# Mutations in a minibinder against a bacterial archease domain protein

The binder covered a surface of a bacterial archease domain-containing protein made up of a glutamate-rich helix, the acidic loop before it, and a strand leading into a loop bearing tyrosine and histidine.

Target sequence: MIEFIDHTADVGIRVKAKSLEELFKEAAYGLLNIMFSFERDSFPLEEEVLIKLSAEDPEELLIAWLNELIYLFESKYYAFRNIKIMEITETTLKAKVECFKVRKEEVVCYVKSATYHNLSLHRTADGFYEATVIFDI

Starting binder, 84 residues: LPRREKGEGRWTEEELREILREEPDFILKTLRYVREEKRRRSREEGERYARGVKRHIKRYLKRRGADLSDEDIERLVRIAERLL

A model of the two together, with the target as the first chain:
Amino acid sequence: MIEFIDHTADVGIRVKAKSLEELFKEAAYGLLNIMFSFERDSFPLEEEVLIKLSAEDPEELLIAWLNELIYLFESKYYAFRNIKIMEITETTLKAKVECFKVRKEEVVCYVKSATYHNLSLHRTADGFYEATVIFDI
Amino acid sequence: LPRREKGEGRWTEEELREILREEPDFILKTLRYVREEKRRRSREEGERYARGVKRHIKRYLKRRGADLSDEDIERLVRIAERLL
């Protein structure tokens, strides 16, 4: 589940999922929806990128993850069509990301970074993970 | 940003201040978020948060051509904290 935060001129996401794997994938797709709007239905593979990250806790890991995806756009004009999480713990992530080239008209919001502003990631009473991330635009 | 390749030695204080002048919004806003969050968290959680933020700043700057060591990130943060 993804909710978009648009209350204070900041933009963000709130995601809820049964696992860290699902949470990180949902957060990535939430970011994708903020940055881009696609009318095409075919996304030729440009590159498969391996992302390996470590952190001291899942909040840091999530921020590092989202900022890697932002950097793929910033550096190569890449978005992604598929994410394969090969390993995830509370402190480590290994993922393969199938990237395609974005067209200029598909960019709807230039996201500068995922921030520590009101950052949260916790277990809910019903056993789900829930995270909130605010982006700097 | 001042550009430095990995392993080219220690950044000077003037170079660190130039980084701060080039990226003040990112660095200072990020450090303010940490200060606010530390007030709401236990001491242990706050210290962990601060370490994560230093790594976050280090990654951000590296992508923009400023590859700082852990020691230089500590120095940069100390300089920036005096401005908060």
């Amino acid at each position: 589940m993804i909710e978009f935060i648009d209350h204070t001129a900041d933009v963000g996401i709130r995601v809820k999922a049964k696992s860290l794997e699902e949470l990180f994938k949902e957060a990535a797709y939430g970011l994708l929806n903020i940055m881009f709007s696609f009318e095409r239905d075919s996304f030729p593979l440009e590159e498969e990128v391996l992302i390996k990250l470590s952190a001291e806790d899942p909040e840091e890991l999530l921020i590092a993850w989202l900022n890697e995806l932002i950097y793929l756009f910033e550096s190569k004009y890449y978005a992604f069509r598929n994410i394969k999480i090969m390993e995830i713990t509370e402190t480590t992530l290994k993922a393969k990301v199938e990237c395609f080239k974005v067209r200029k008209e598909e960019v709807v919001c230039y996201v500068k970074s995922a921030t520590y502003h009101n950052l949260s990631l916790h277990r809910t009473a019903d056993g789900f993970y829930e995270a909130t991330v605010i982006f700097d635009i | 940003l001042p550009r430095r390749e990995k392993g080219e030695g220690r950044w000077t204080e003037e170079e660190l201040r130039e980084i701060l002048r080039e990226e003040p919004d990112f660095i200072l806003k990020t450090l303010r978020y940490v200060r606010e969050e530390k007030r709401r968290r236990s001491r242990e959680e706050g210290e962990r948060y601060a370490r994560g933020v230093k790594r976050h700043i280090k990654r951000y700057l590296k992508r923009r051509g400023a590859d700082l060591s852990d020691e230089d990130i500590e120095r940069l943060v100390r300089i920036a904290e005096r401005l908060l």

The binder's third helix set several arginines against the acidic patch, while its second and third helices both met target Tyr116. All structures and effects on binding were computed, not measured, resting on a structure prediction model's assessment of the interface. Each variant was built on and compared with the template, the best design up to that point.

## Arg48Tyr

Binder Arg48, in the third helix, lay against target Glu56 and formed a salt bridge with Asp57. Tyrosine brought a large predicted loss. The binder could no longer be placed reliably, leaving the cause uncertain, though a bulky ring may fit poorly beside this acidic loop.

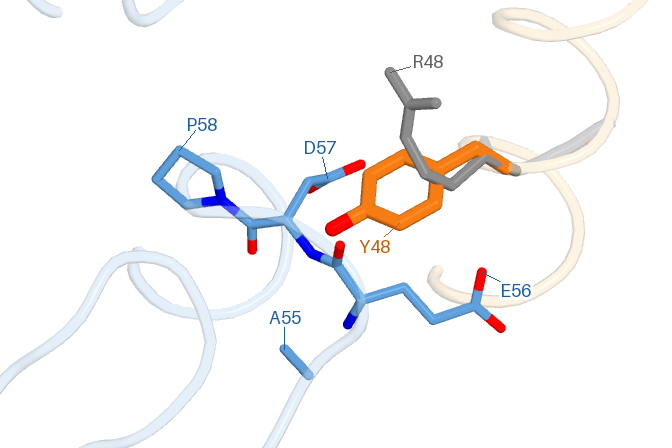
Arg48Tyr overlaid on the template's pose near target Glu56 and Asp57, with the old side chain gray, the new one orange and target residues blue. In every panel, a dashed line is a polar contact in that particular model; only those that persist from model to model count as bonds in the text.

## Arg41Tyr and Arg63His

Arg41, in a binder loop, paired with target Glu59, and third-helix Arg63 engaged target Glu68, Tyr71 and the Asn67 backbone. The double mutation was predicted to be neutral. Tyr41 made no lasting contact, but His63 hydrogen-bonded to Glu68 and still met Tyr71, perhaps standing in adequately for arginine.

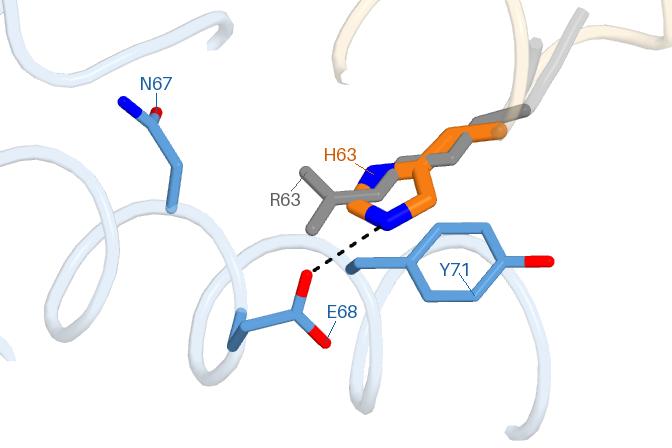
Arg63His with target Asn67, Glu68 and Tyr71.

## Arg51Glu and Arg59Tyr

In the binder's third helix, Arg51 formed a salt bridge with target Glu56, whereas Arg59 only grazed target Ser54, Glu60 and Ala64. The modelled interface deteriorated sharply. No dependable binding arrangement emerged, and this variant alone could not separate the two mutations' effects.

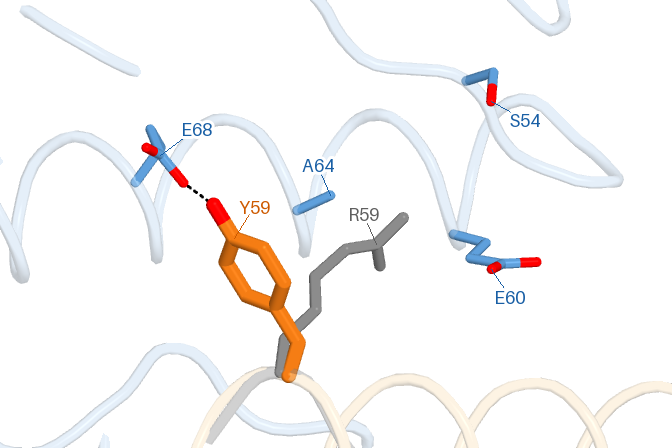
Arg59Tyr with target Ser54, Glu60, Ala64 and Glu68.

## Arg41Lys

Lysine replaced the binder arginine paired with target Glu59. The modelled interaction was essentially unchanged. Lys41 kept the charge but found no steady partner, suggesting that this salt bridge contributed little.

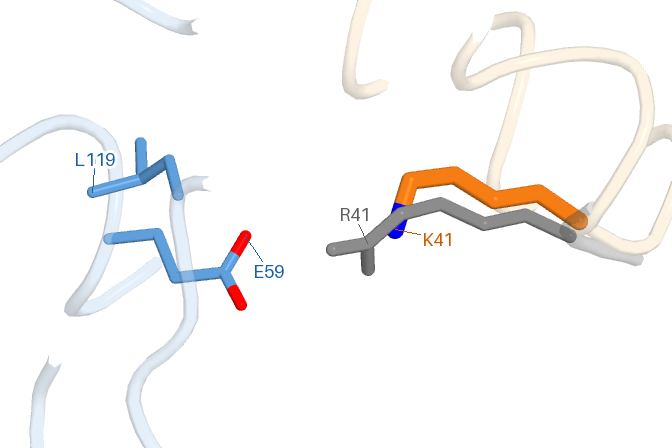
Arg41Lys with target Glu59 and Leu119.

## Arg51Glu

The charge at binder position 51, opposite target Glu56, was now reversed by itself. This was predicted to be strongly deleterious. The binder's placement was uncertain, but trading a salt bridge for repulsion between carboxylates is a likely cause. This mutation could account for the loss seen with Arg59Tyr alongside it.

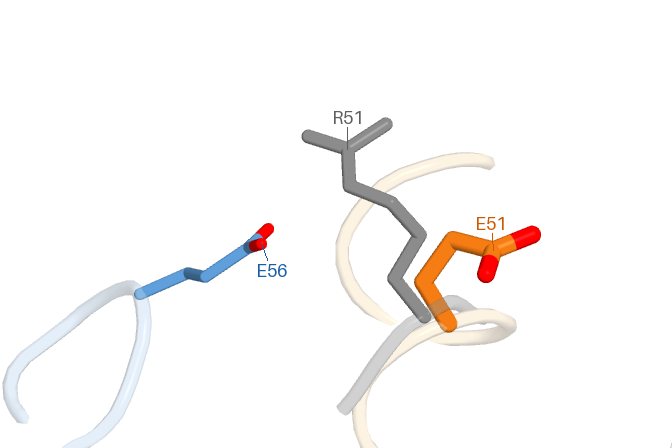
Arg51Glu with target Glu56.

## Thr30Glu

Thr30, in the binder's second helix, had no consistent contact with the target. With glutamate the modelled interface improved, and the variant became the template. Glu30 rested against target Thr115 and hydrogen-bonded to the Tyr116 backbone, probably because its longer side chain brought an acceptor within reach of a backbone amide. Elsewhere, binder Arg59 gained a salt bridge with target Glu60.

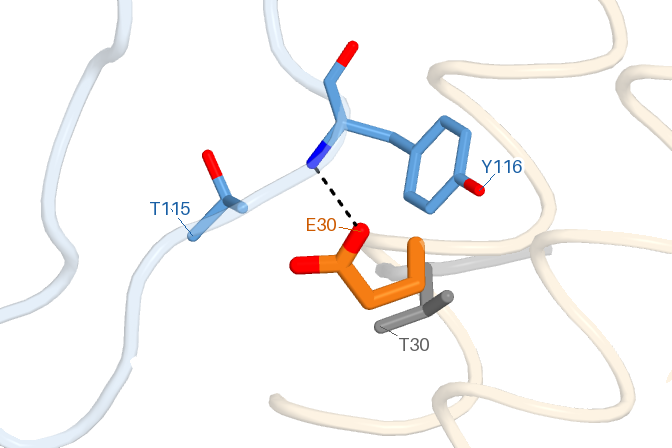
Thr30Glu with target Thr115 and Tyr116.

## Tyr33Trp

Binder Tyr33, a helical turn further along, lay against target Thr115, Tyr116 and His117. Tryptophan gave neither a predicted gain nor a loss and was not retained. The larger ring touched Thr115 and His117 but left Tyr116, apparently adding no useful packing in this template.

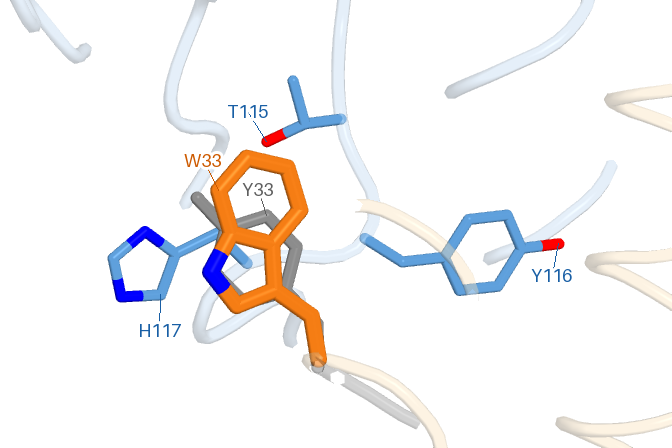
Tyr33Trp with target Thr115, Tyr116 and His117.

## His56Phe

His56, in the binder's third helix, contacted target Ile63 and Tyr116. Phenylalanine made the modelled interaction weaker. The ring kept Tyr116 but exchanged Ile63 for Asn67, and binder Arg59 lost its bonds to target Ser54 and Glu60. This partly polar site may prefer a smaller ring capable of hydrogen bonding.

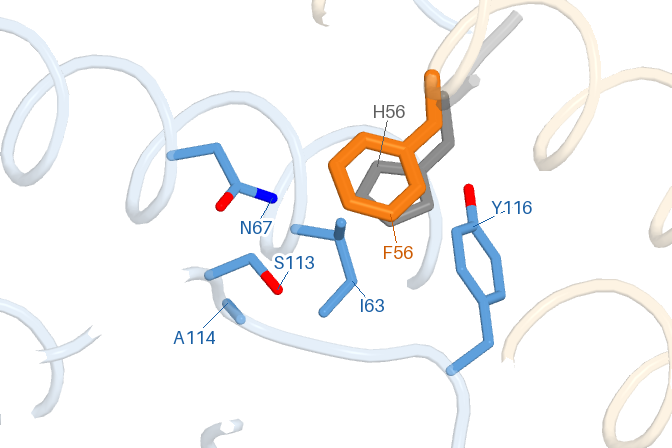
His56Phe with target Ile63, Asn67 and Tyr116.

## Gly52Ala

Binder Gly52, in the same helix, only brushed target Glu60 and Tyr116. Adding a methyl group caused a large predicted loss. Ala52 pressed against both residues, while binder Arg48 and Arg51 lost packing against the acidic loop. Although alanine generally favors helices, here it probably crowded a spot where the chains approached closely.

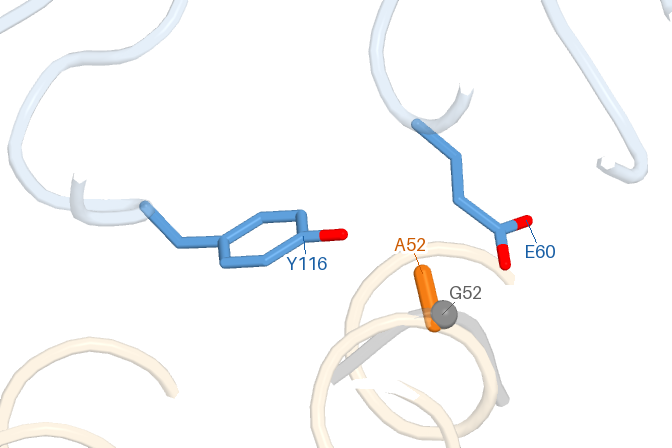
Gly52Ala with target Glu60 and Tyr116.

## Tyr49Leu

Tyr49, in the binder's third helix, touched target Tyr116 and hydrogen-bonded to the Leu119 backbone. Leucine was predicted to be beneficial and was carried forward. Leu49 still met Tyr116, while binder Tyr33 took over the Leu119 bond and binder Glu30 gained one to the target His117 backbone. The smaller side chain may have let the second helix settle against this loop, although binder Lys29 lost its salt bridge with target Asp136.

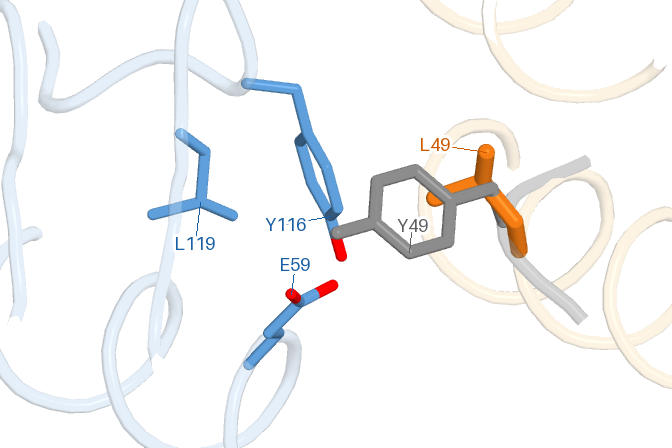
Tyr49Leu with target Glu59, Tyr116 and Leu119.

## Arg48Thr

Binder Arg48 still touched target Glu56 and paired with Asp57. Threonine left the modelled interface about as it was. Thr48 kept the Glu56 contact without the salt bridge, so the earlier loss with tyrosine more likely reflected its ring than the missing charge.

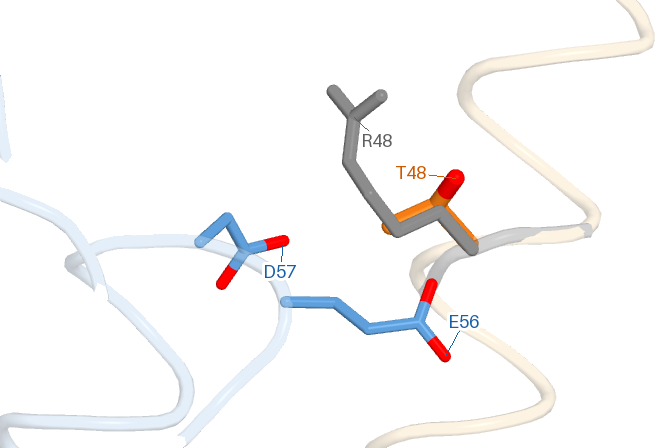
Arg48Thr with target Glu56 and Asp57.

## Glu30Met

Binder Glu30 lay against target Thr115 and Tyr116 and bonded to the backbone of Tyr116 and His117. The modelled interaction became much weaker with methionine. Met30 retained only the Thr115 contact, suggesting that similar length could not replace a good hydrogen-bond acceptor.

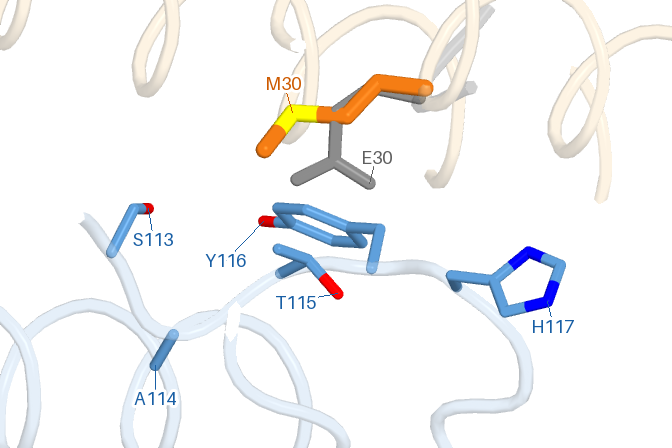
Glu30Met with target Ser113 through His117.

## Phe26Met and Arg51Pro

Phe26, in the binder's second helix, rested on target Ser113, and binder Arg51 paired with target Glu56. Together the mutations were predicted to be highly deleterious. Met26 made only glancing contacts, and Pro51 had no steady ones. Proline removed the salt bridge and may have distorted the helix, but neither mutation was tested alone.

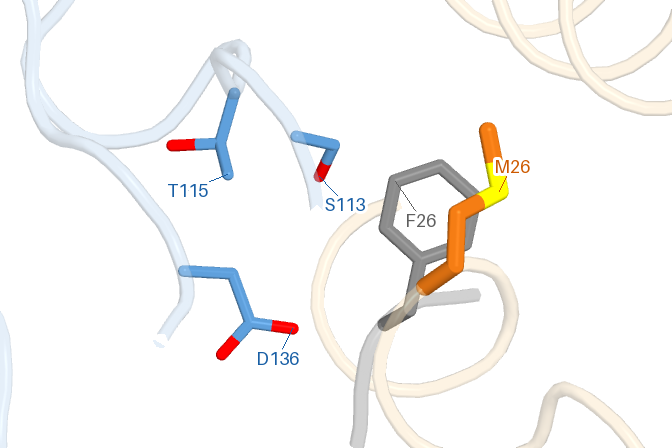
Phe26Met with target Ser113, Thr115 and Asp136.

## Glu30Asn

Asparagine replaced the binder glutamate that held the backbone of target Tyr116 and His117. The modelled interface deteriorated. Asn30 scarcely reached Tyr116, and three backbone hydrogen bonds elsewhere disappeared. A shorter, uncharged side chain seemed unable to anchor the loop.

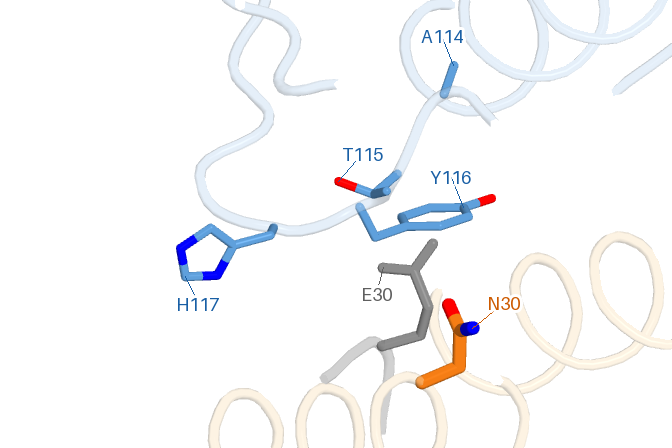
Glu30Asn with target Ala114 through His117.

## Val53Ala

Binder Val53 was one of the third-helix residues surrounding target Tyr116. Trimming it to alanine had little predicted effect. Ala53 still reached the ring, which may explain the tolerance, while second-helix contacts were both gained and lost.

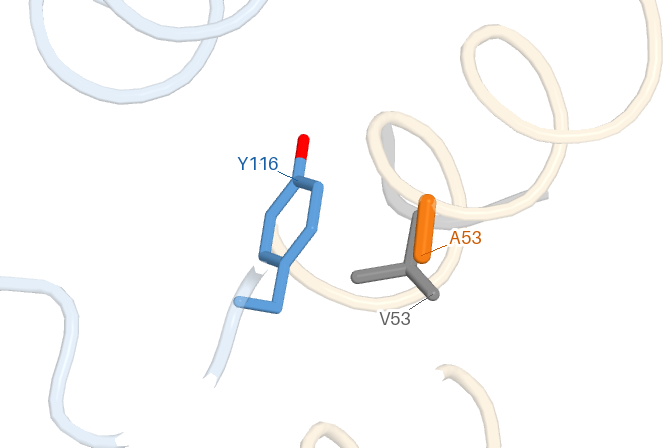
Val53Ala with target Tyr116.

## Phe26Ile

Isoleucine replaced the binder ring lying on target Ser113. The change was predicted to be neutral. Ile26 only skimmed target Ser113 and Asp136, implying that the aromatic contact was dispensable.

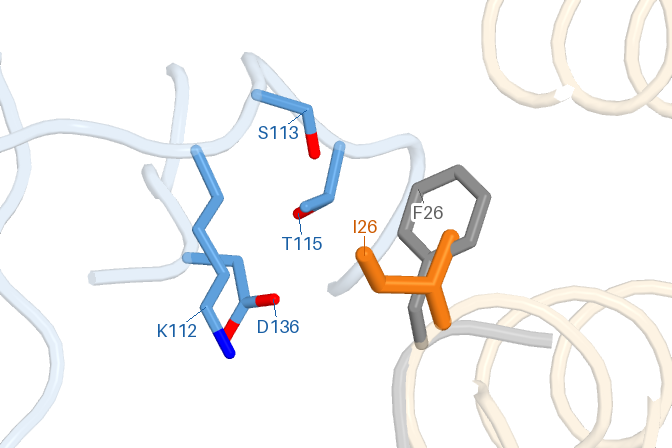
Phe26Ile with target Lys112, Ser113, Thr115 and Asp136.

## Tyr60Trp

Binder Tyr60 met target Ser113 from the third helix. With tryptophan, the modelled interaction was no stronger or weaker. Trp60 hydrogen-bonded to the target Lys112 backbone as binder Arg64 lost its own bond there, so the changes may have cancelled.

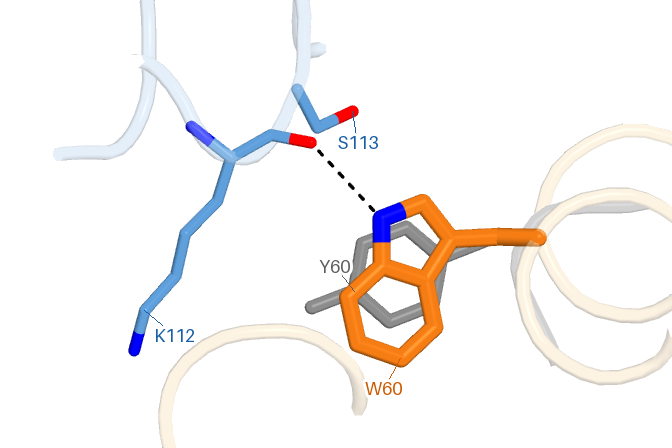
Tyr60Trp with target Lys112 and Ser113.

## Phe26Leu and Tyr33Trp

Binder Phe26 touched target Ser113, while binder Tyr33 contacted target Tyr116 and bonded to the Leu119 backbone. The pair produced a predicted gain and was kept. Leu26 lay against target Asp136, Trp33 spread across target Tyr116, His117, Asn118 and Leu119, and the backbone of binder Gly52 bonded to Tyr116. Broader coverage of the loop is a plausible reason. Neither mutation can take sole credit, since Tyr33Trp had been neutral in an earlier template and Phe26Leu was never isolated.

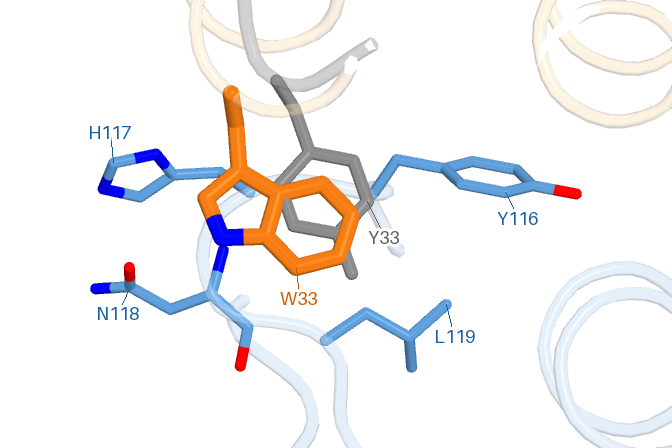
Tyr33Trp with target Tyr116 through Leu119.

## Phe26Leu, Thr30Glu, Tyr33Trp and Tyr49Leu combined

The best design carried these four mutations. Its interface was confidently modelled and represented a large predicted gain over the start.

Final sequence: LPRREKGEGRWTEEELREILREEPDLILKELRWVREEKRRRSREEGERLARGVKRHIKRYLKRRGADLSDEDIERLVRIAERLL

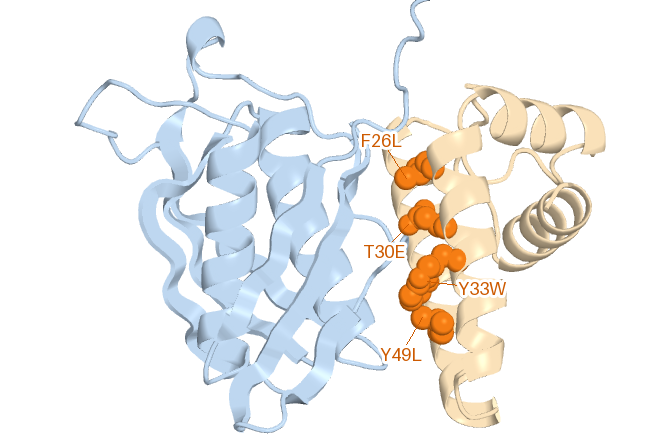
The final complex, with the target pale blue, the binder pale orange and side chains that differ from the start as orange spheres.

The predictions favor a binder that surrounds target Tyr116 and hydrogen-bonds to the backbone of its loop. On the binder, that means glutamate at 30, a moderately sized hydrophobic residue such as leucine at 49, glycine at 52 for close approach, and histidine at 56. In that setting, tryptophan at 33 is favored together with leucine at 26.

Along the target's acidic patch, the predictions favor keeping binder Arg51 opposite target Glu56. Binder Arg55 and Arg64 also formed salt bridges but were never varied, while the bridges from binder positions 41 and 48 appeared dispensable. The binder changes to avoid are a negative charge or, probably, proline at 51, tyrosine at 48, added bulk at 52, phenylalanine at 56, and short or nonpolar side chains at 30.